Nanobody variants against a Trp operon repressor homolog

The surface covered by the nanobody consisted of helices and a short loop on a Trp operon repressor homolog from Gammaproteobacteria. It mixed acidic and basic side chains with glycines and nonpolar residues. All structures and binding outcomes described here were predicted by computation, and none came from an experiment.

Target sequence: MVQQPSFSEWQQVLDLVKQAVQQEQHEMLLTMLMTPDEREALVARVNIVHELLQGELSQRQISQMLGVGIATITRGSNELKSRSEDEKAALAQLLMPPPSSEA

Starting nanobody: EVQLVESGGGVVQPGGSLRLSCAASGFFSRLKYLYWYRQAAGIERELIASIRGEDDTKYVDSVKGRFTISRDNSENTMYLQMNSLRAEDTGLYYCAAMSYVMWPLKGPNDIDYWGQGTLVTVSS

The predicted pose of the binder on its target:
């Protein structure tokens, strides 16, 4: 007898997220699946990736804006260099803020 | 901007004890990952202790049982209690910190914040 998890592939998690959005349950799903630390780190990563893809700020400026050390931002830049131009363009477009969302 | 300042280093006899402090400015509660490194003459910095959050501690074998890392968020300070000190514990001790670990750390160059170091000398 071999016990296997009901969720074994990343795509299955993505399908859950899509379903949760359609049912307006995505906040509950992600909050239940991620620790507070993981959520904070995700928000920080989204902002770092956004600023690196925009290319308008230096790494020092990004560090000062986001309160994250230079080493982390340099690491993020190097991680992005391994991605295709199509992937980076799609992500850059997705991360564009709505017109009224800036604080 | 985060600044880390170590204190508590000094000269101590073998078998003695010292308590190092690492005071942080800025947003200490956002520093989720705190570390102590040490550097002996002619050797690369080595990680010796880490704490994640309040009590998730790890130590290298050479200090396990003798050293204790802790943090006190109300004082914005991390500590390293060093007992049963040996001559090979002599070196510069650095505190280090990160708010987030977004990618696996590959070495000291991935660390965001460093102190300037405090010297510990174990000699008779």
């Amino acid at each position: 007898m071999v016990q296997q998890p009901s969720f074994s592939e990343w795509q299955q998690v993505l399908d859950l997220v899509k379903q949760a959005v359609q049912q307006e349950q995505h906040e509950m799903l992600l909050t239940m699946l991620m620790t507070p630390d993981e959520r904070e780190a995700l928000v920080a990563r989204v902002n770092i990736v956004h600023e690196l893809l925009q290319g308008e700020l230096s790494q020092r400026q990004i560090s000062q804006m986001l309160g994250v050390g230079i080493a982390t931002i340099t690491r993020g830049s190097n991680e992005l260099k391994s991605r295709s131009e199509d992937e980076k363009a799609a992500l850059a477009q997705l991360l564009m803020p709505p017109p009224s969302s800036e604080a | 901007e985060v600044q880390l300042v170590e204190s508590g280093g000094g000269v101590v006899q073998p078998g003695g004890s010292l308590r190092l402090s690492c005071a942080a400015s800025g947003f200490f509660s956002r520093l989720k990952y705190l570390y102590w490194y040490r550097q002996a003459a002619g050797i690369e910095r080595e990680l010796i202790a880490s704490i994640r959050g309040e009590d998730d501690t790890k130590y290298v074998d050479s200090v396990k049982g003798r050293f204790t890392i802790s943090r006190d968020n109300s004082e914005n300070t991390m500590y390293l209690q060093m007992n049963s000190l040996r001559a090979e514990d002599t070196g510069l001790y650095y505190c280090a910190a990160m708010s987030y670990v977004m990618w696996p750390l590959k070495g000291p160059n991935d660390i965001d914040y460093w102190g300037q170091g405090t010297l510990v000398t174990v000699s008779s």

Residues were numbered sequentially along each chain, without an antibody numbering scheme. Each trial was made on, and compared with, the working design, meaning the best variant up to that point.

1. W103P and D112G, made together in the binder's CDR3, ranked lower than the starting design. Neither the start nor the variant could be placed reliably on the target, so there were no contacts to explain the difference. One replacement removed a large aromatic ring and the other a negative charge, and their effects could not be separated. The start remained the working design.

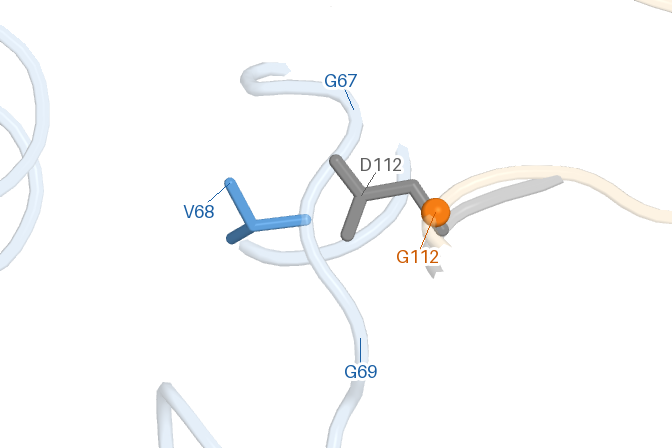
D112G near target Gly67, Val68 and Gly69, with the old binder laid onto the new pose, the old side chain in gray, the new residue in orange and target residues in blue. The close-ups each come from a single predicted structure, whose polar contacts are dashed; the description keeps to bonds found in a majority of the models.

2. S99R, in CDR3, was predicted to be beneficial. With serine the binder had no dependable position, whereas the variant settled on the target with Arg99 forming a salt bridge to target Glu40 and a hydrogen bond to the backbone of target Gly67. Arginine's reach and positive charge probably supplied an anchor that the short serine could not. The replacement was carried forward.

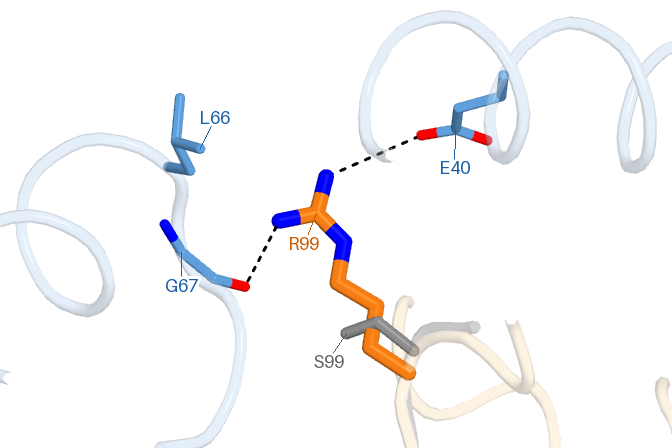
S99R with target Glu40, Leu66 and Gly67.

3. The CDR3 pair M98Q and R99Y scored far below the working design. Binder Met98 had only grazed target Thr72, while Arg99 had engaged target Glu40 and Gly67, and the variant lacked a well-defined binding mode. Losing the salt bridge was a plausible cause, since tyrosine is uncharged, but the more polar residue at position 98 may also have contributed. Both were discarded.

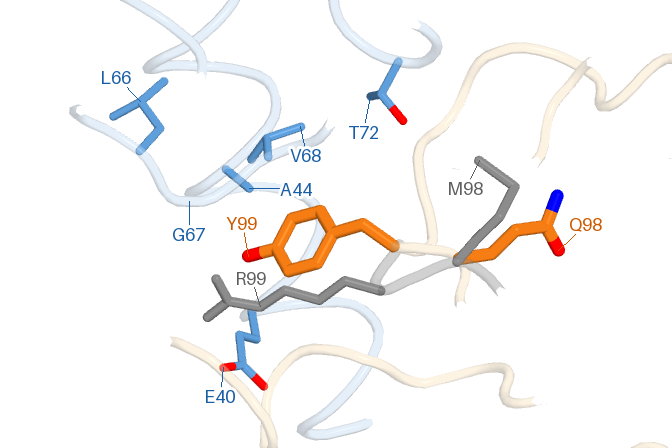
M98Q and R99Y with target Glu40, Ala44, Leu66, Gly67, Val68 and Thr72.

4. K32R in CDR1, combined with W103T in CDR3, was expected to hurt greatly. Binder Lys32 had formed a salt bridge with target Asp37, and Trp103 had rested against target Arg45, Thr72, Arg75, Gly76 and Glu79. No trustworthy complex emerged afterward. Arginine preserved the charge whereas threonine gave up much of the packing surface, but the trial isolated neither change. Neither was kept.

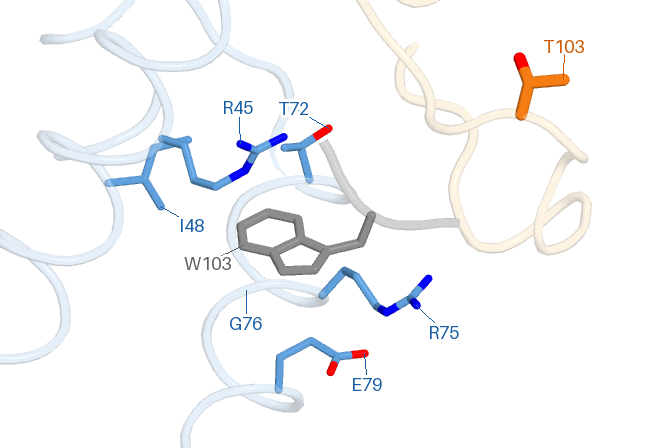
W103T, laid onto the earlier design's pose, with target Arg45, Ile48, Thr72, Arg75, Gly76 and Glu79.

5. W103Q, made alone, was predicted to be strongly deleterious. The binder's indole ring had spanned the surface from target Arg45 to the helix carrying Thr72, Arg75, Gly76 and Glu79, and with glutamine the binder's placement became uncertain. A broad, flat ring can lie over a glycine and against arginine side chains, which a flexible amide probably could not imitate. Trp103 stayed.

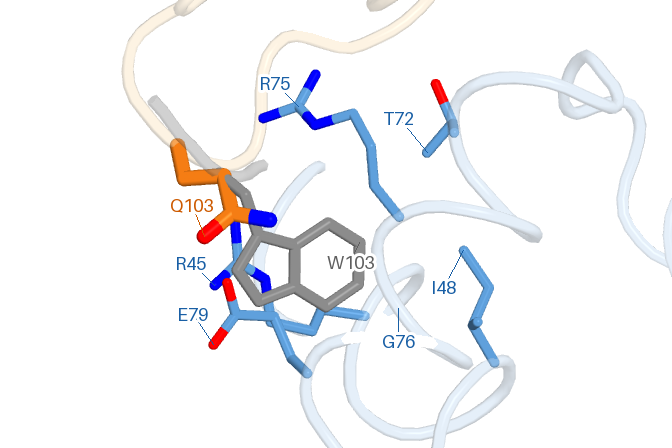
W103Q among target Arg45, Ile48, Thr72, Arg75, Gly76 and Glu79.

6. With D112S in CDR3, the nanobody was expected to be a much weaker binder. Its Asp112 had sat against target Gly69 and made hydrogen bonds to the backbone of target Gly69, Ala71 and Thr72, as well as to the Thr72 side chain. The serine variant had no reliable docked position. A carboxylate can accept hydrogen bonds from several neighbouring donors at once, and a small hydroxyl was probably a poor substitute. Asp112 was retained.

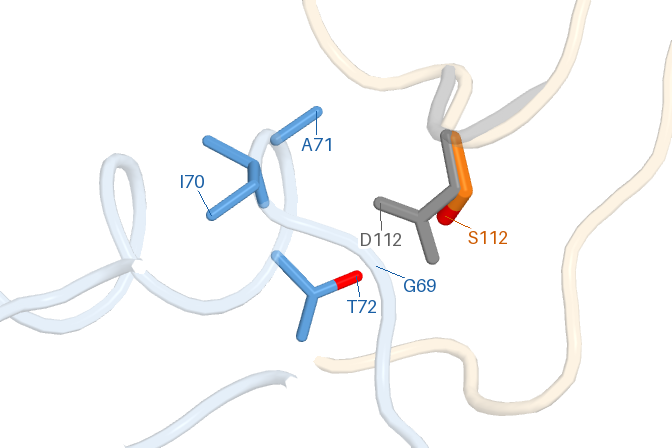
D112S, laid onto the earlier design's pose, with target Gly69, Ile70, Ala71 and Thr72.

7. R52K in CDR2 and Y100L in CDR3 together scored above the working design. Binder Arg52 had lacked a consistent partner, whereas Lys52 formed a salt bridge with target Asp37. Binder Tyr100 had covered target Glu40, Ala41, Ala44 and Val68, of which the smaller leucine kept Glu40 and Val68. Binder Arg99 also came to rest against target Gly67. The gain could have come from the new charge pair, an easier fit of CDR3, or both, and both replacements entered the working design.

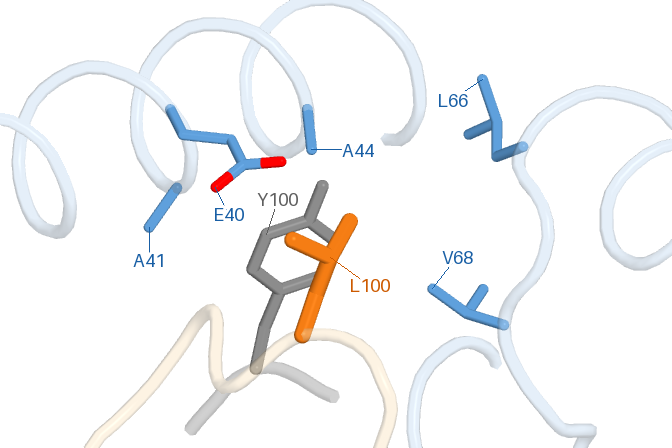
Y100L with target Glu40, Ala41, Ala44, Leu66 and Val68.

8. Y113D, at the end of CDR3, ranked far lower. The binder's tyrosine had lain against target Gly69, but aspartate made no lasting contact, and binder Arg99 lost its packing against target Gly67. Glycine leaves the backbone exposed for a ring to cover, and a short, charged side chain appeared ill suited to that role. The working design kept Tyr113.

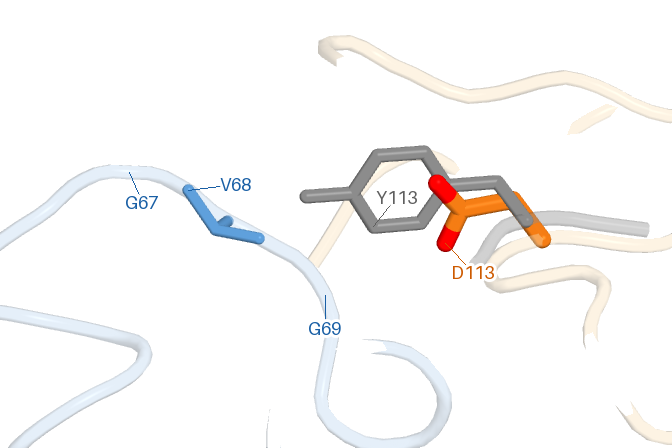
Y113D beside target Gly67, Val68 and Gly69.

9. W103V was expected to hurt severely. Binder Trp103 had been in contact with target Arg45, Ile48, Arg75, Gly76 and Glu79, and the valine variant could not be positioned with confidence. Taken with the glutamine result, this suggested that the site needed the size and flatness of the ring, and that being nonpolar was not enough. Valine was rejected.

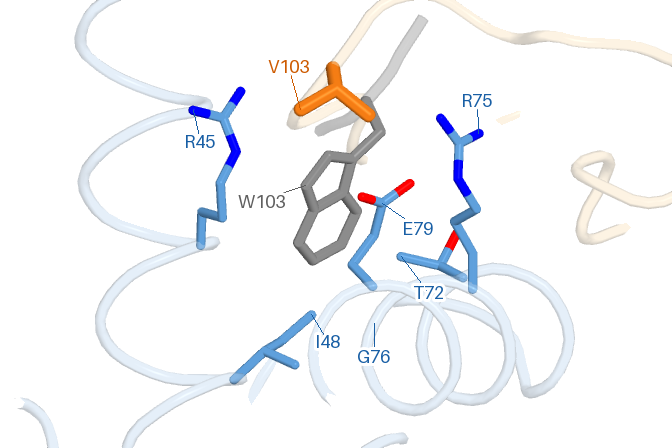
W103V, laid onto the earlier design's pose, with target Arg45, Ile48, Thr72, Arg75, Gly76 and Glu79.

10. D112R scored far below the working design. The binder's aspartate had been hydrogen-bonded to target Gly69 and Thr72, while arginine left the complex poorly defined. Arginine is long, positive and a hydrogen bond donor, so this result, like that for serine, was consistent with a need for a compact, negatively charged acceptor. It was not adopted.

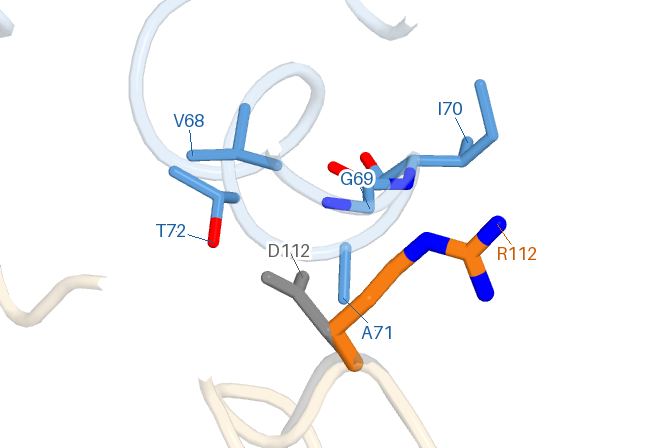
D112R, laid onto the earlier design's pose, with target Val68 through Thr72.

11. P104D, in CDR3, was predicted to be highly deleterious. The backbone hydrogen bond from this position to target Arg75 persisted. Binder Lys32 gained packing against target Asp37, and binder Arg99 lost its packing against target Gly67. These small shifts did not readily explain so large a drop. Proline may have held the loop in shape next to binder Trp103, and it was left in place.

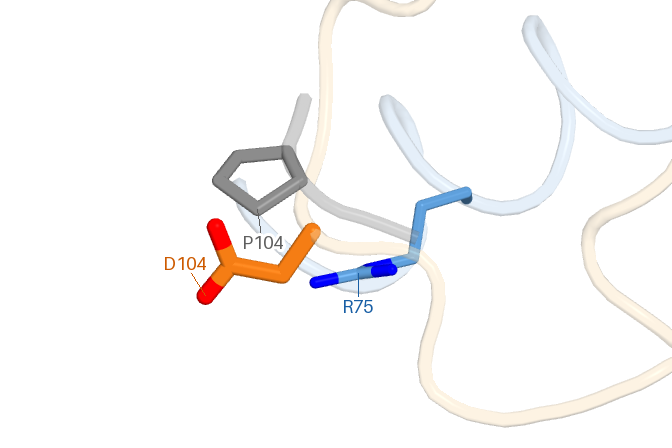
P104D with target Arg75.

12. I111V, in CDR3, was predicted to be neutral. Isoleucine and valine each made only glancing contact with target Ala71, so shortening the side chain by one carbon probably changed little at the interface. With no clear advantage to valine, the working design kept Ile111.

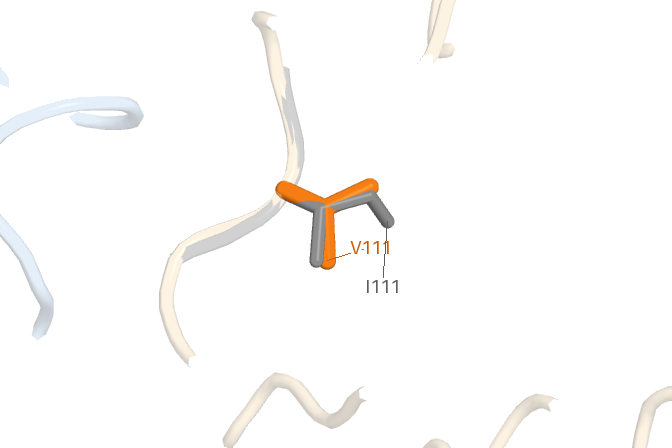
I111V, with no target residue close enough to be drawn.

13. M102L, in CDR3, was expected to help. Methionine had touched target Ala44, Ile48 and Thr72. Leucine exchanged the Ile48 contact for one with target Ala41 and preserved the backbone hydrogen bond to target Arg45. Elsewhere, binder Lys32 gained packing against target Asp37, and the salt bridge between binder Arg99 and target Glu40, first seen in trial 2, reappeared. The shorter side chain may have let the loop sit more comfortably against the helix. Leu102 was carried forward.

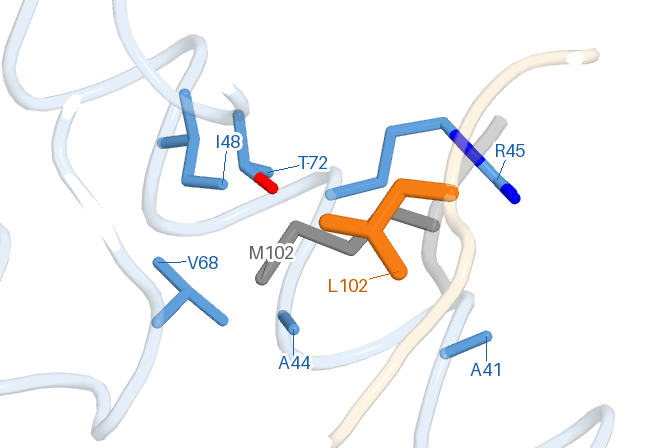
M102L with target Ala41, Ala44, Arg45, Ile48, Val68 and Thr72.

14. P104K ranked lower than the working design. The backbone hydrogen bond to target Arg75 again survived, and packing was added between binder Leu102 and target Arg45 and between binder Trp103 and target Thr72. The contacts therefore did not account for the decline. Repulsion from Arg75 could not be the whole story at this position, because aspartate had also fared badly. Loss of proline's rigidity fitted both results, and Pro104 stayed.

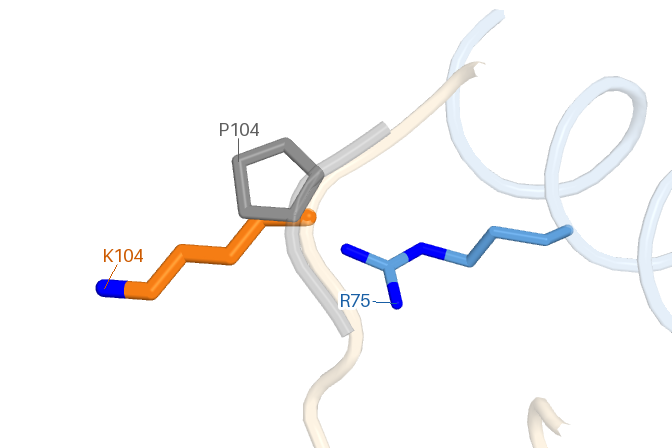
P104K with target Arg75.

15. L100I scored about level with the working design. Leucine had leaned on target Glu40 and Val68, whereas isoleucine met Glu40 and Ala41. Packing was lost between binder Lys32 and target Asp37 and between binder Trp103 and target Ile48, at no evident net cost. The position appeared to tolerate either branching pattern, and Leu100 was kept.

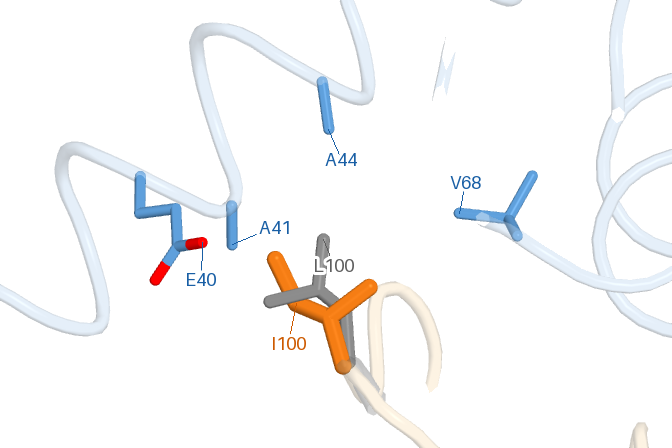
L100I with target Glu40, Ala41, Ala44 and Val68.

16. With L102A, the nanobody was expected to be a stronger binder. Alanine gave up leucine's contacts with target Ala41, Ala44 and Thr72 but kept the backbone hydrogen bond to target Arg45, and binder Leu100 now reached Ala44. The binder also lost the packing of Lys32 against target Asp37, the salt bridge from Arg99 to target Glu40, and a hydrogen bond from Tyr113 to the backbone of target Gly69. Contacts alone did not explain the improvement, though the progression from methionine to leucine to alanine suggested relief of crowding. Ala102 was accepted.

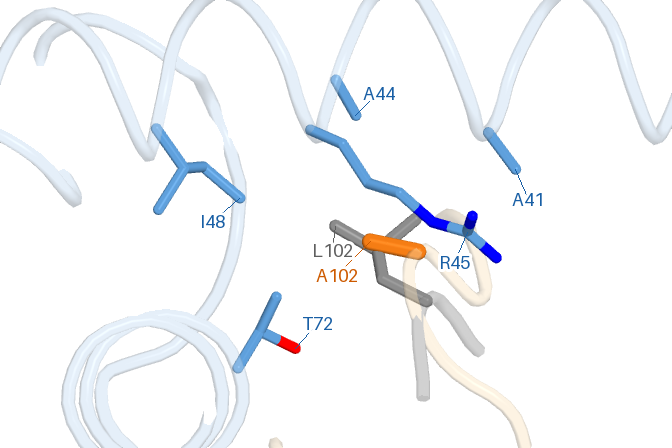
L102A with target Ala41, Ala44, Arg45, Ile48 and Thr72.

The design from trial 16 was the best overall. It differed from the start by R52K, S99R, Y100L and M102A, ranked far higher, and had a confidently predicted interface.

Final nanobody: EVQLVESGGGVVQPGGSLRLSCAASGFFSRLKYLYWYRQAAGIERELIASIKGEDDTKYVDSVKGRFTISRDNSENTMYLQMNSLRAEDTGLYYCAAMRLVAWPLKGPNDIDYWGQGTLVTVSS

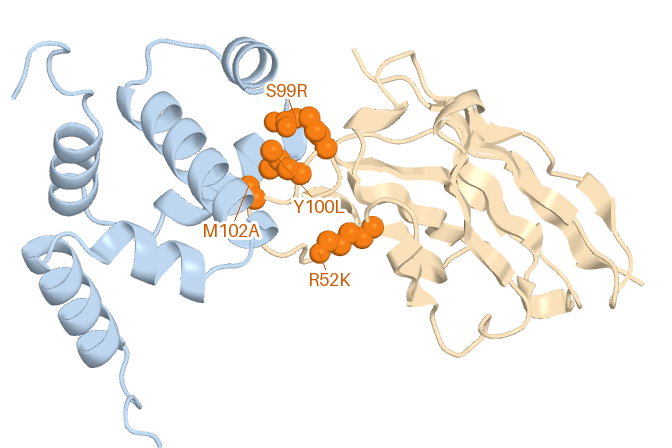
The whole final complex, with the target in pale blue, the binder in pale orange and the side chains that differ from the start as orange spheres.

For this target, the predictions favored an interface carried mainly by CDR3. They called for tryptophan at binder position 103, lying across target Arg45, Ile48, Thr72, Arg75, Gly76 and Glu79, and aspartate at binder position 112, accepting hydrogen bonds from target Gly69 and Thr72. Binder Tyr113 supplied a ring to cover Gly69. Arginine was preferred at binder position 99, where it ended up hydrogen-bonded to the backbone of target Leu66 and Gly67. Binder positions 102 and 104 engaged target Arg45 and Arg75 through their backbones and did best with a small alanine and a rigid proline, respectively.

Around that core, binder Lys32 and Lys52 paired with target Asp37, and binder Asp110 paired with target Arg75, although none was tested alone. Binder Lys106 also lay against Arg75 despite their like charges. Similar aliphatic side chains were interchangeable at binder positions 100 and 111. The predictions argued against trading the rings at 103 and 113 for smaller side chains, removing or reversing the charge at 112, putting a charged residue in place of Pro104, or adding bulk at 102 merely to touch more of the target.